An isoleucine on a helix, flanked by an arginine and a methionine, marks the site considered here on the target, a plasmid maintenance system killer protein from Bacillota. The binder is a nanobody, numbered sequentially along its chain. Every structure, and every gain, loss or tie, is computed rather than measured.

Target: MKLWENVYNNINPVDTYTQHGYNLIMIKSFADKETEKVYNQIFSKKLPQNIQKIALRKLIMIDNAKSVEDLRVPPANHLEQLQGDRNGQYSIRINDQYRICFLVIGQCDFCDVEIVDYH

Starting nanobody: QVQLVESGGGLVQAGGSLKVSCAASGRYFDVYSMAWFRQAPGKEREFVSGIKDDGSTYYADSVKGRFTISRDNTKNTVSLQMDSLKPEDTAVYYCAAGNLELYGSRLYMIVFYWGQGTQVTVSS

In silico complex, binder last:
Amino acid sequence: MKLWENVYNNINPVDTYTQHGYNLIMIKSFADKETEKVYNQIFSKKLPQNIQKIALRKLIMIDNAKSVEDLRVPPANHLEQLQGDRNGQYSIRINDQYRICFLVIGQCDFCDVEIVDYH
Amino acid sequence: QVQLVESGGGLVQAGGSLKVSCAASGRYFDVYSMAWFRQAPGKEREFVSGIKDDGSTYYADSVKGRFTISRDNTKNTVSLQMDSLKPEDTAVYYCAAGNLELYGSRLYMIVFYWGQGTQVTVSS
């Protein structure tokens, strides 16, 4: 993936774009019903109302990634590989409290995708 | 999947105006950020303008004050009104859908889908 950034008022030009192939869906499974609802634009009563659009935007990023490393941009994702009870999973942040956790199988199969309350 | 189709390009005299439009098909239009990029012969593709889902707009310095981006979520369209056109605005203009995010002082545009482009030619 080529990454592009246009700095509106400051100069560090890293454009981020994906010239993704047509119509690849990278998310292969969800770990829970509430995450699947958000992905399908169905309101979840169990998740805070104010995070659901942000979560969907992040799920769309996962759907368009060619590999897990694509998710390092934007930096606010804070992509990390998890340890402990979620060892082998990755996460990206929605906000200070909520993350999206997932497994990566092969290069770009994202599985057991789950919106998780980390506090 | 999203398809993007640009229209409205053409030939215009310097000082004139032109509006380019982009029709999007597929899911999630109201969630995407939309942007215009352009590429002149022999140059790299460059950011022109972007608009987030919340209506926030961004412009490259070279077009600020002359170009206006807008979106219509009921028609799934994004438009770029280009006024006070100069010969250096001559380029192929590309519609882009993706994620536009300001992080610190840097603007990040992650493009998921590109249109095929529309030619804008500004004669002196």

Mutations are always in the binder, and each step is compared with the current lead, initially this starting sequence.

## Step 1: K52T+S105D

Does K52T+S105D improve predicted recognition of the target?

Result: Yes, it improves, and this becomes the current lead. Position 52 in CDR2 has no stable contact before or after. In CDR3, S105 grazes target V7, while D105 grazes N10. The binder repositions, but these faint contacts do not explain the gain, and neither mutation can be credited alone.

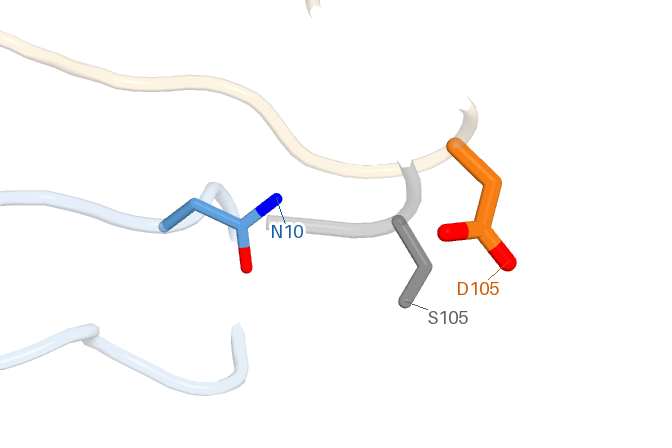
S105D near target N10, with the old side chain gray, the new one orange and target residues blue. Each close-up shows one of several predicted models, with close polar atoms joined by dashes; the discussion ignores those that don't recur across predictions.

## Step 2: F112L

Is there a predicted binding penalty from F112L?

Result: Yes, a penalty. F112 in CDR3 rests against target I60, M61 and N64, whereas leucine only brushes I60 and N64. Framework F47 also loses target I11. Leucine is hydrophobic but probably too small to cover this helical surface.

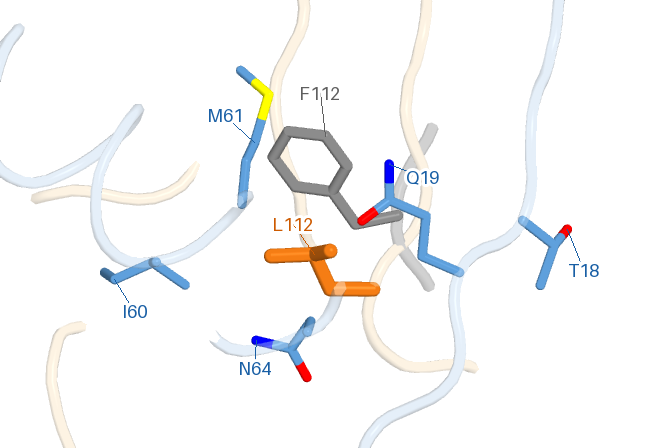
F112L with target T18, Q19, I60, M61 and N64.

## Step 3: L100V+F112M

Is L100V+F112M predicted to help or harm binding?

Result: It harms greatly, and the binder cannot be placed reliably. L100 in CDR3 has no lasting target contact, so replacing the F112 ring with a flexible chain is the natural suspect, though valine could also disturb the loop.

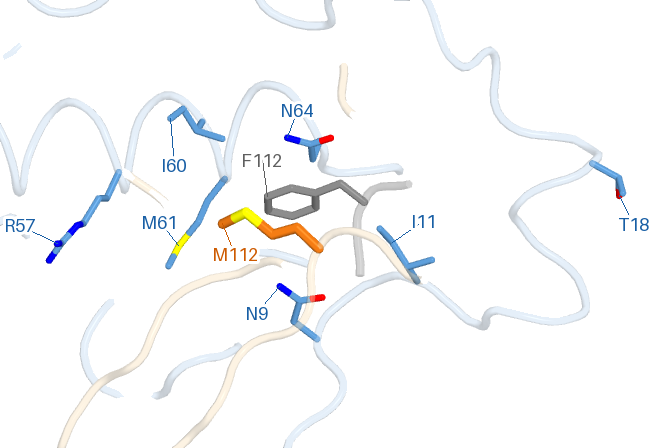
F112M with target N9, I11, T18, R57, I60, M61 and N64.

## Step 4: Y103K+F112W

Does Y103K+F112W improve predicted recognition?

Result: No, it worsens sharply, again without a trustworthy pose. Y103 in CDR3 normally lies on target P75 and A76. Lysine may suit that nonpolar patch poorly, and tryptophan may be too bulky at 112; the pairing leaves the blame unresolved.

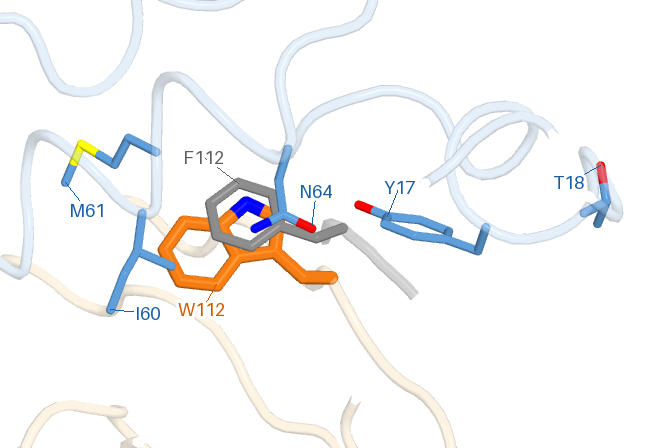
F112W with target Y17, T18, I60, M61 and N64.

## Step 5: Y103F+R106L

Any modelled penalty from Y103F+R106L?

Result: Yes, a penalty. F103 keeps target P75 and A76, so those contacts need no hydroxyl. CDR3 position 106 trades a glancing touch on target N10 for packing against N6, and binder F47 loses I11 as the pose moves. No clear cause emerges.

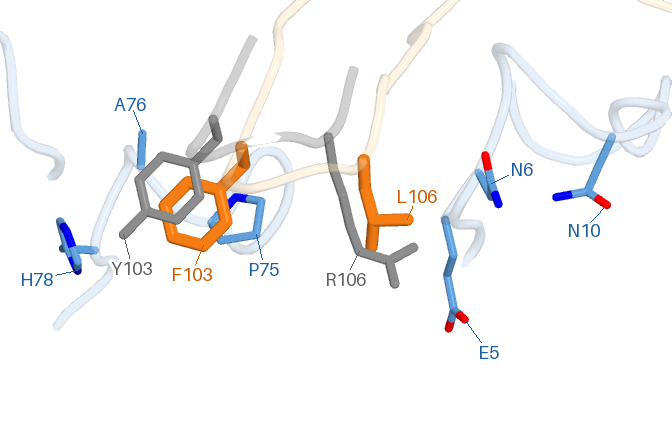
Y103F+R106L with target E5, N6, N10, P75, A76 and H78.

## Step 6: Y58W

Does Y58W help or harm predicted binding?

Result: Neither, really, so the current lead stays. Neither ring holds a steady contact from this CDR2 position. Framework F47 and A60 pick up target W4, while F47 loses I11 and binder Q1 loses N23, changes that may offset each other.

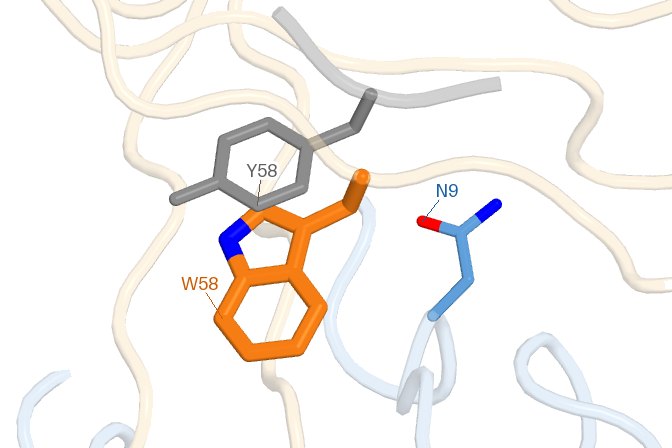
Y58W near target N9.

## Step 7: D30N

Does D30N improve modelled recognition?

Result: No, it is essentially unaffected, and D30 stays. Both side chains skim target Q41 and K53 from CDR1, so the charge seems dispensable. Binder F47 again loses target I11, which suggests that contact matters little.

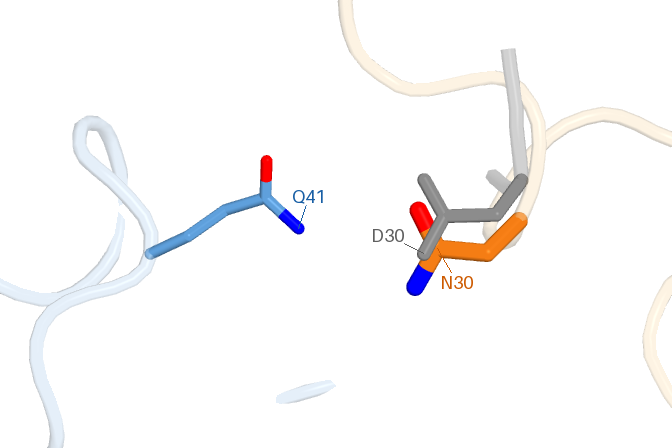
D30N near target Q41.

## Step 8: L107Q

Any predicted penalty from L107Q?

Result: Yes, a penalty. L107 in CDR3 lightly touches target I11, and polar glutamine finds no stable partner. Binder E101 gains a salt bridge to target K58, but binder N99 loses M61 and F47 loses I11. Leucine may help position the loop.

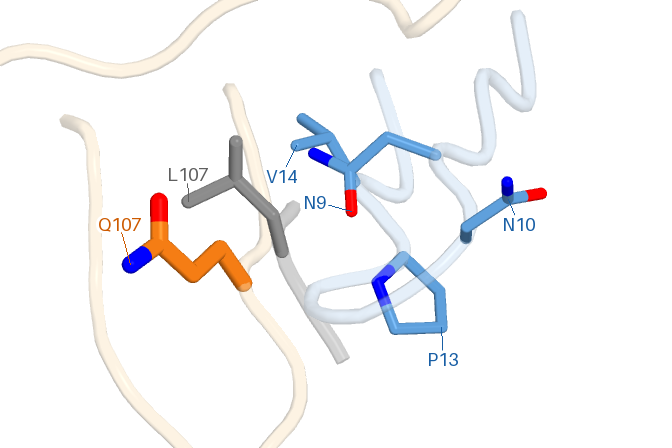
L107Q with target N9, N10, P13 and V14.

## Step 9: N99F

Is N99F expected to help or harm binding?

Result: It helps, and joins the current lead. N99 in CDR3 sits against target R57 and M61; phenylalanine keeps both and adds I60. A flat, nonpolar ring plausibly suits those two hydrophobic residues and the arginine's aliphatic stem better than a small amide.

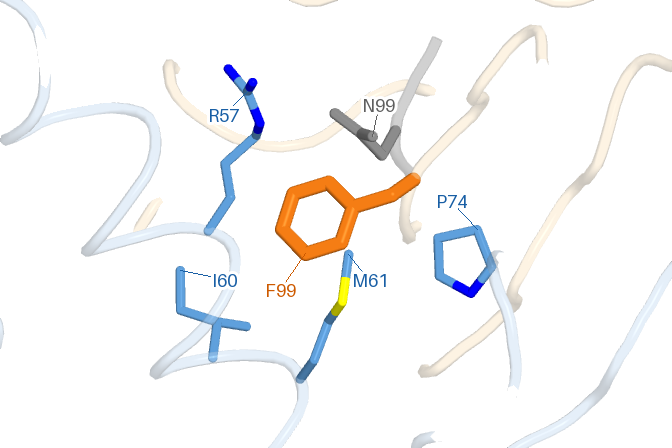
N99F with target R57, I60, M61 and P74.

## Step 10: M109K

Does M109K improve predicted recognition?

Result: Yes, it improves, and the mutation is carried forward. M109 in CDR3 forms backbone-to-backbone hydrogen bonds with target D15 and Y17, yet K109 has no persistent contact. In the shifted pose, binder E101 gains a salt bridge to target R57, so the benefit may be indirect.

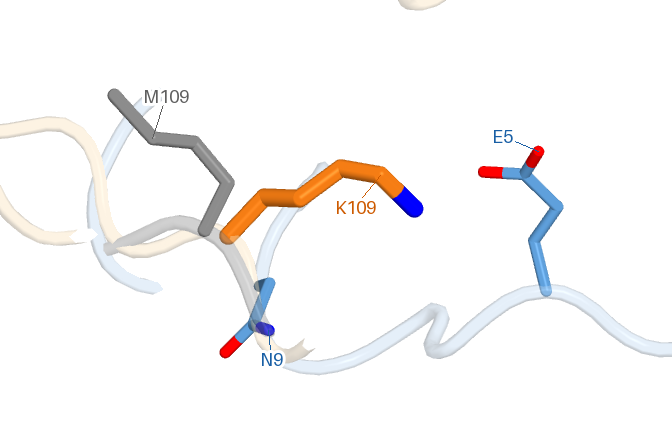
M109K near target E5 and N9, with the old binder laid onto the new pose.

## Step 11: F99W

Any computed binding penalty from F99W?

Result: Yes, a large one. Tryptophan keeps target R57 and M61 but loses I60. Target R57 switches its salt bridge from binder E101 to D53, and binder R27 loses its hydrogen bond to N40. The larger ring probably fits badly enough to displace the binder.

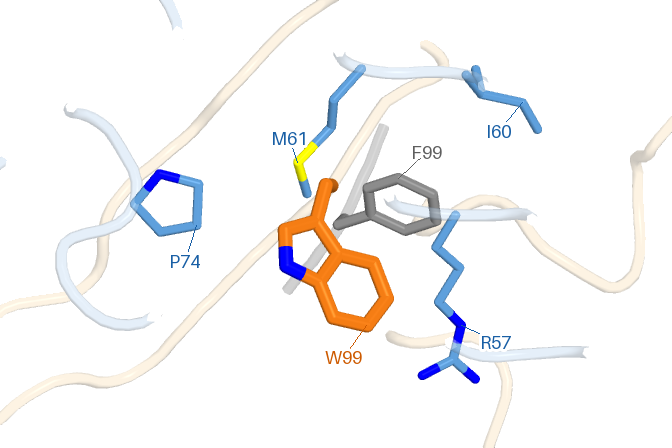
F99W with target R57, I60, M61 and P74.

## Step 12: R27Q+Y113T

Does R27Q+Y113T help or harm predicted binding?

Result: It harms. R27 in CDR1 hydrogen-bonds to target N40 and the backbone of Y39, while Y113 in CDR3 leans on N23 and hydrogen-bonds to N64. Both shorter replacements lose their contacts, perhaps for lack of reach, and either could be responsible.

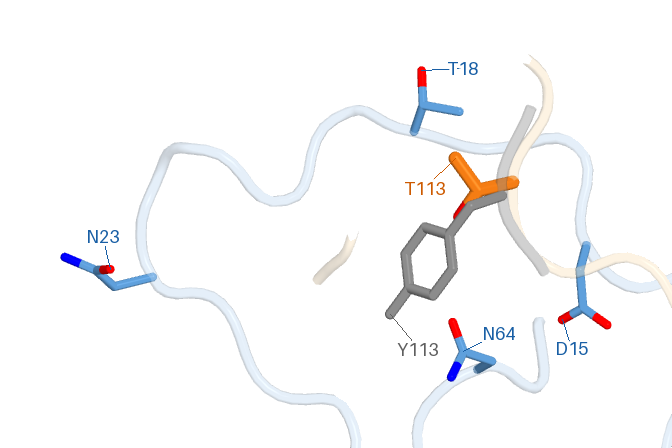
Y113T with target D15, T18, N23 and N64.

## Step 13: Y32T

Does Y32T improve modelled recognition?

Result: No, it worsens. Y32 in CDR1 covers target I60, which threonine appears too short to reach. Binder V31 slips from target I60 to L56, and target R57 again exchanges binder E101 for D53.

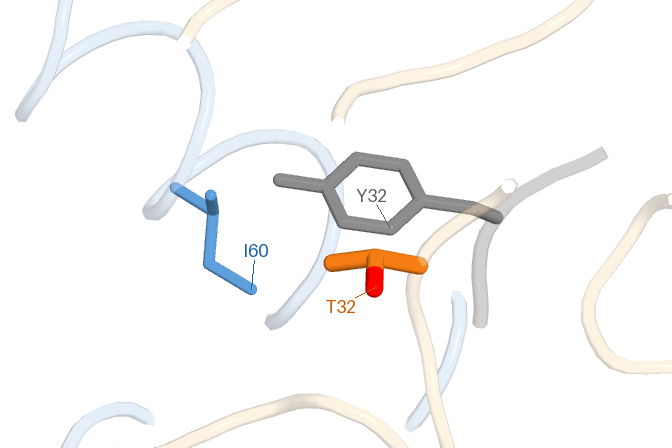
Y32T near target I60.

## Step 14: R27I+D30N

Any predicted penalty from R27I+D30N?

Result: Yes, a heavy one. Isoleucine's side chain cannot make R27's hydrogen bonds to target Y39 and N40, and N30 only grazes K53. The damage spreads through CDR1: Y28 loses its bond to the Y39 backbone, and both Y28 and V31 leave I60. D30N was neutral on an earlier lead, making R27I the likelier cause.

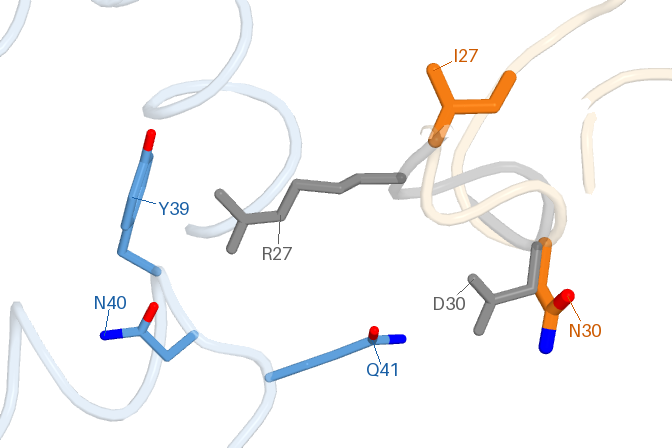
R27I+D30N with target Y39, N40 and Q41.

## Step 15: E101Y+I110V

Is E101Y+I110V expected to help or harm binding?

Result: It harms badly. In CDR3, Y101 still meets target P74 but, being uncharged, forfeits the salt bridge to R57. The smaller V110 leaves target V73 and P74 for H20. Either loss, or both, could account for the drop.

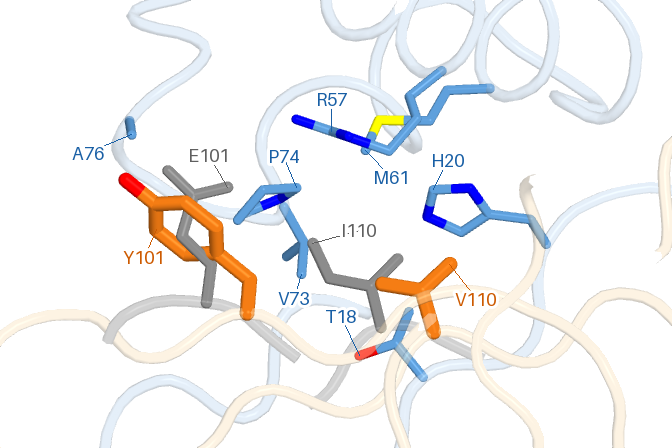
E101Y+I110V with target T18, H20, R57, M61, V73, P74 and A76.

## Step 16: R106I

Does R106I improve predicted recognition?

Result: No, it is about the same, and R106 stays. Arginine merely brushes target E5, and isoleucine merely brushes K2, consistent with a peripheral position that does not need its charge.

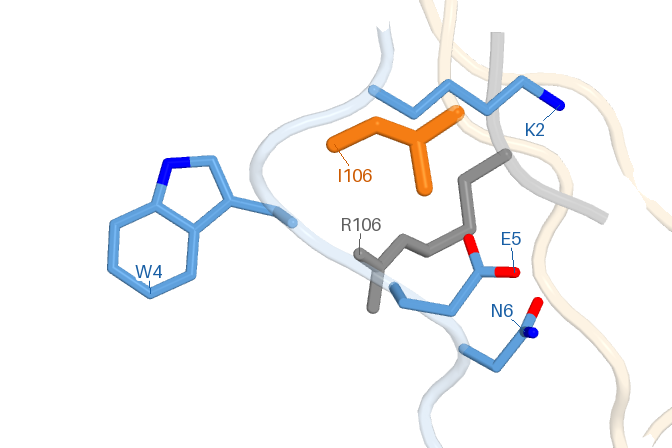
R106I with target K2, W4, E5 and N6.

## What this target wants

The best design comes from step 10 and carries K52T+S105D+N99F+M109K. It is predicted to bind far better than the start, with a confidently modelled interface.

Final nanobody: QVQLVESGGGLVQAGGSLKVSCAASGRYFDVYSMAWFRQAPGKEREFVSGITDDGSTYYADSVKGRFTISRDNTKNTVSLQMDSLKPEDTAVYYCAAGFLELYGDRLYKIVFYWGQGTQVTVSS

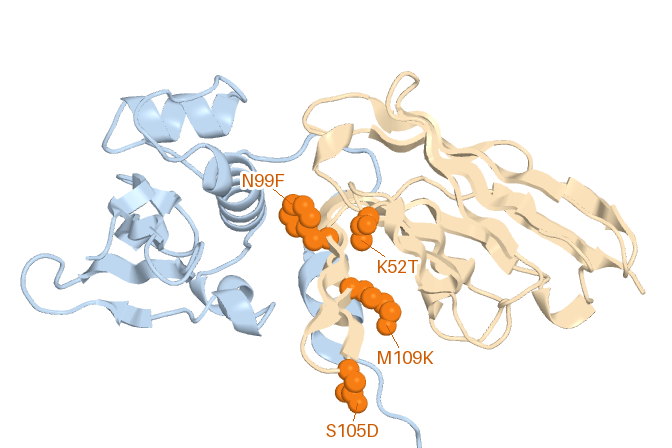
The whole final complex, with the target pale blue, the binder pale orange and side chains that differ from the start as orange spheres.

The predictions favor hydrophobic cover for target I60, supplied by binder Y28, V31, Y32, F99 and F112. Size matters as well as chemistry: phenylalanine beats both asparagine and tryptophan at 99, and beats leucine at 112, while tyrosine beats threonine at 32. Nearby, binder Y103, Y108 and I110 cover the nonpolar stretch from target V73 to A76, and the better designs keep rings and a full-sized isoleucine there.

Around this core, the models favor long hydrogen-bonding side chains, R27 for target Y39 and N40 and Y113 for N64, and an acidic E101 facing R57, although evidence for these comes largely from paired mutations. Binder D53 also pairs with target K53. Positions 30, 58 and 106 each tolerate a substitution, while lysine is preferred over methionine at 109 and leucine over glutamine at 107, despite little direct contact from the favored side chains.

Above all, the predictions argue against uncovering I60, oversizing the ring at 99, or stripping away the polar contacts around the hydrophobic core.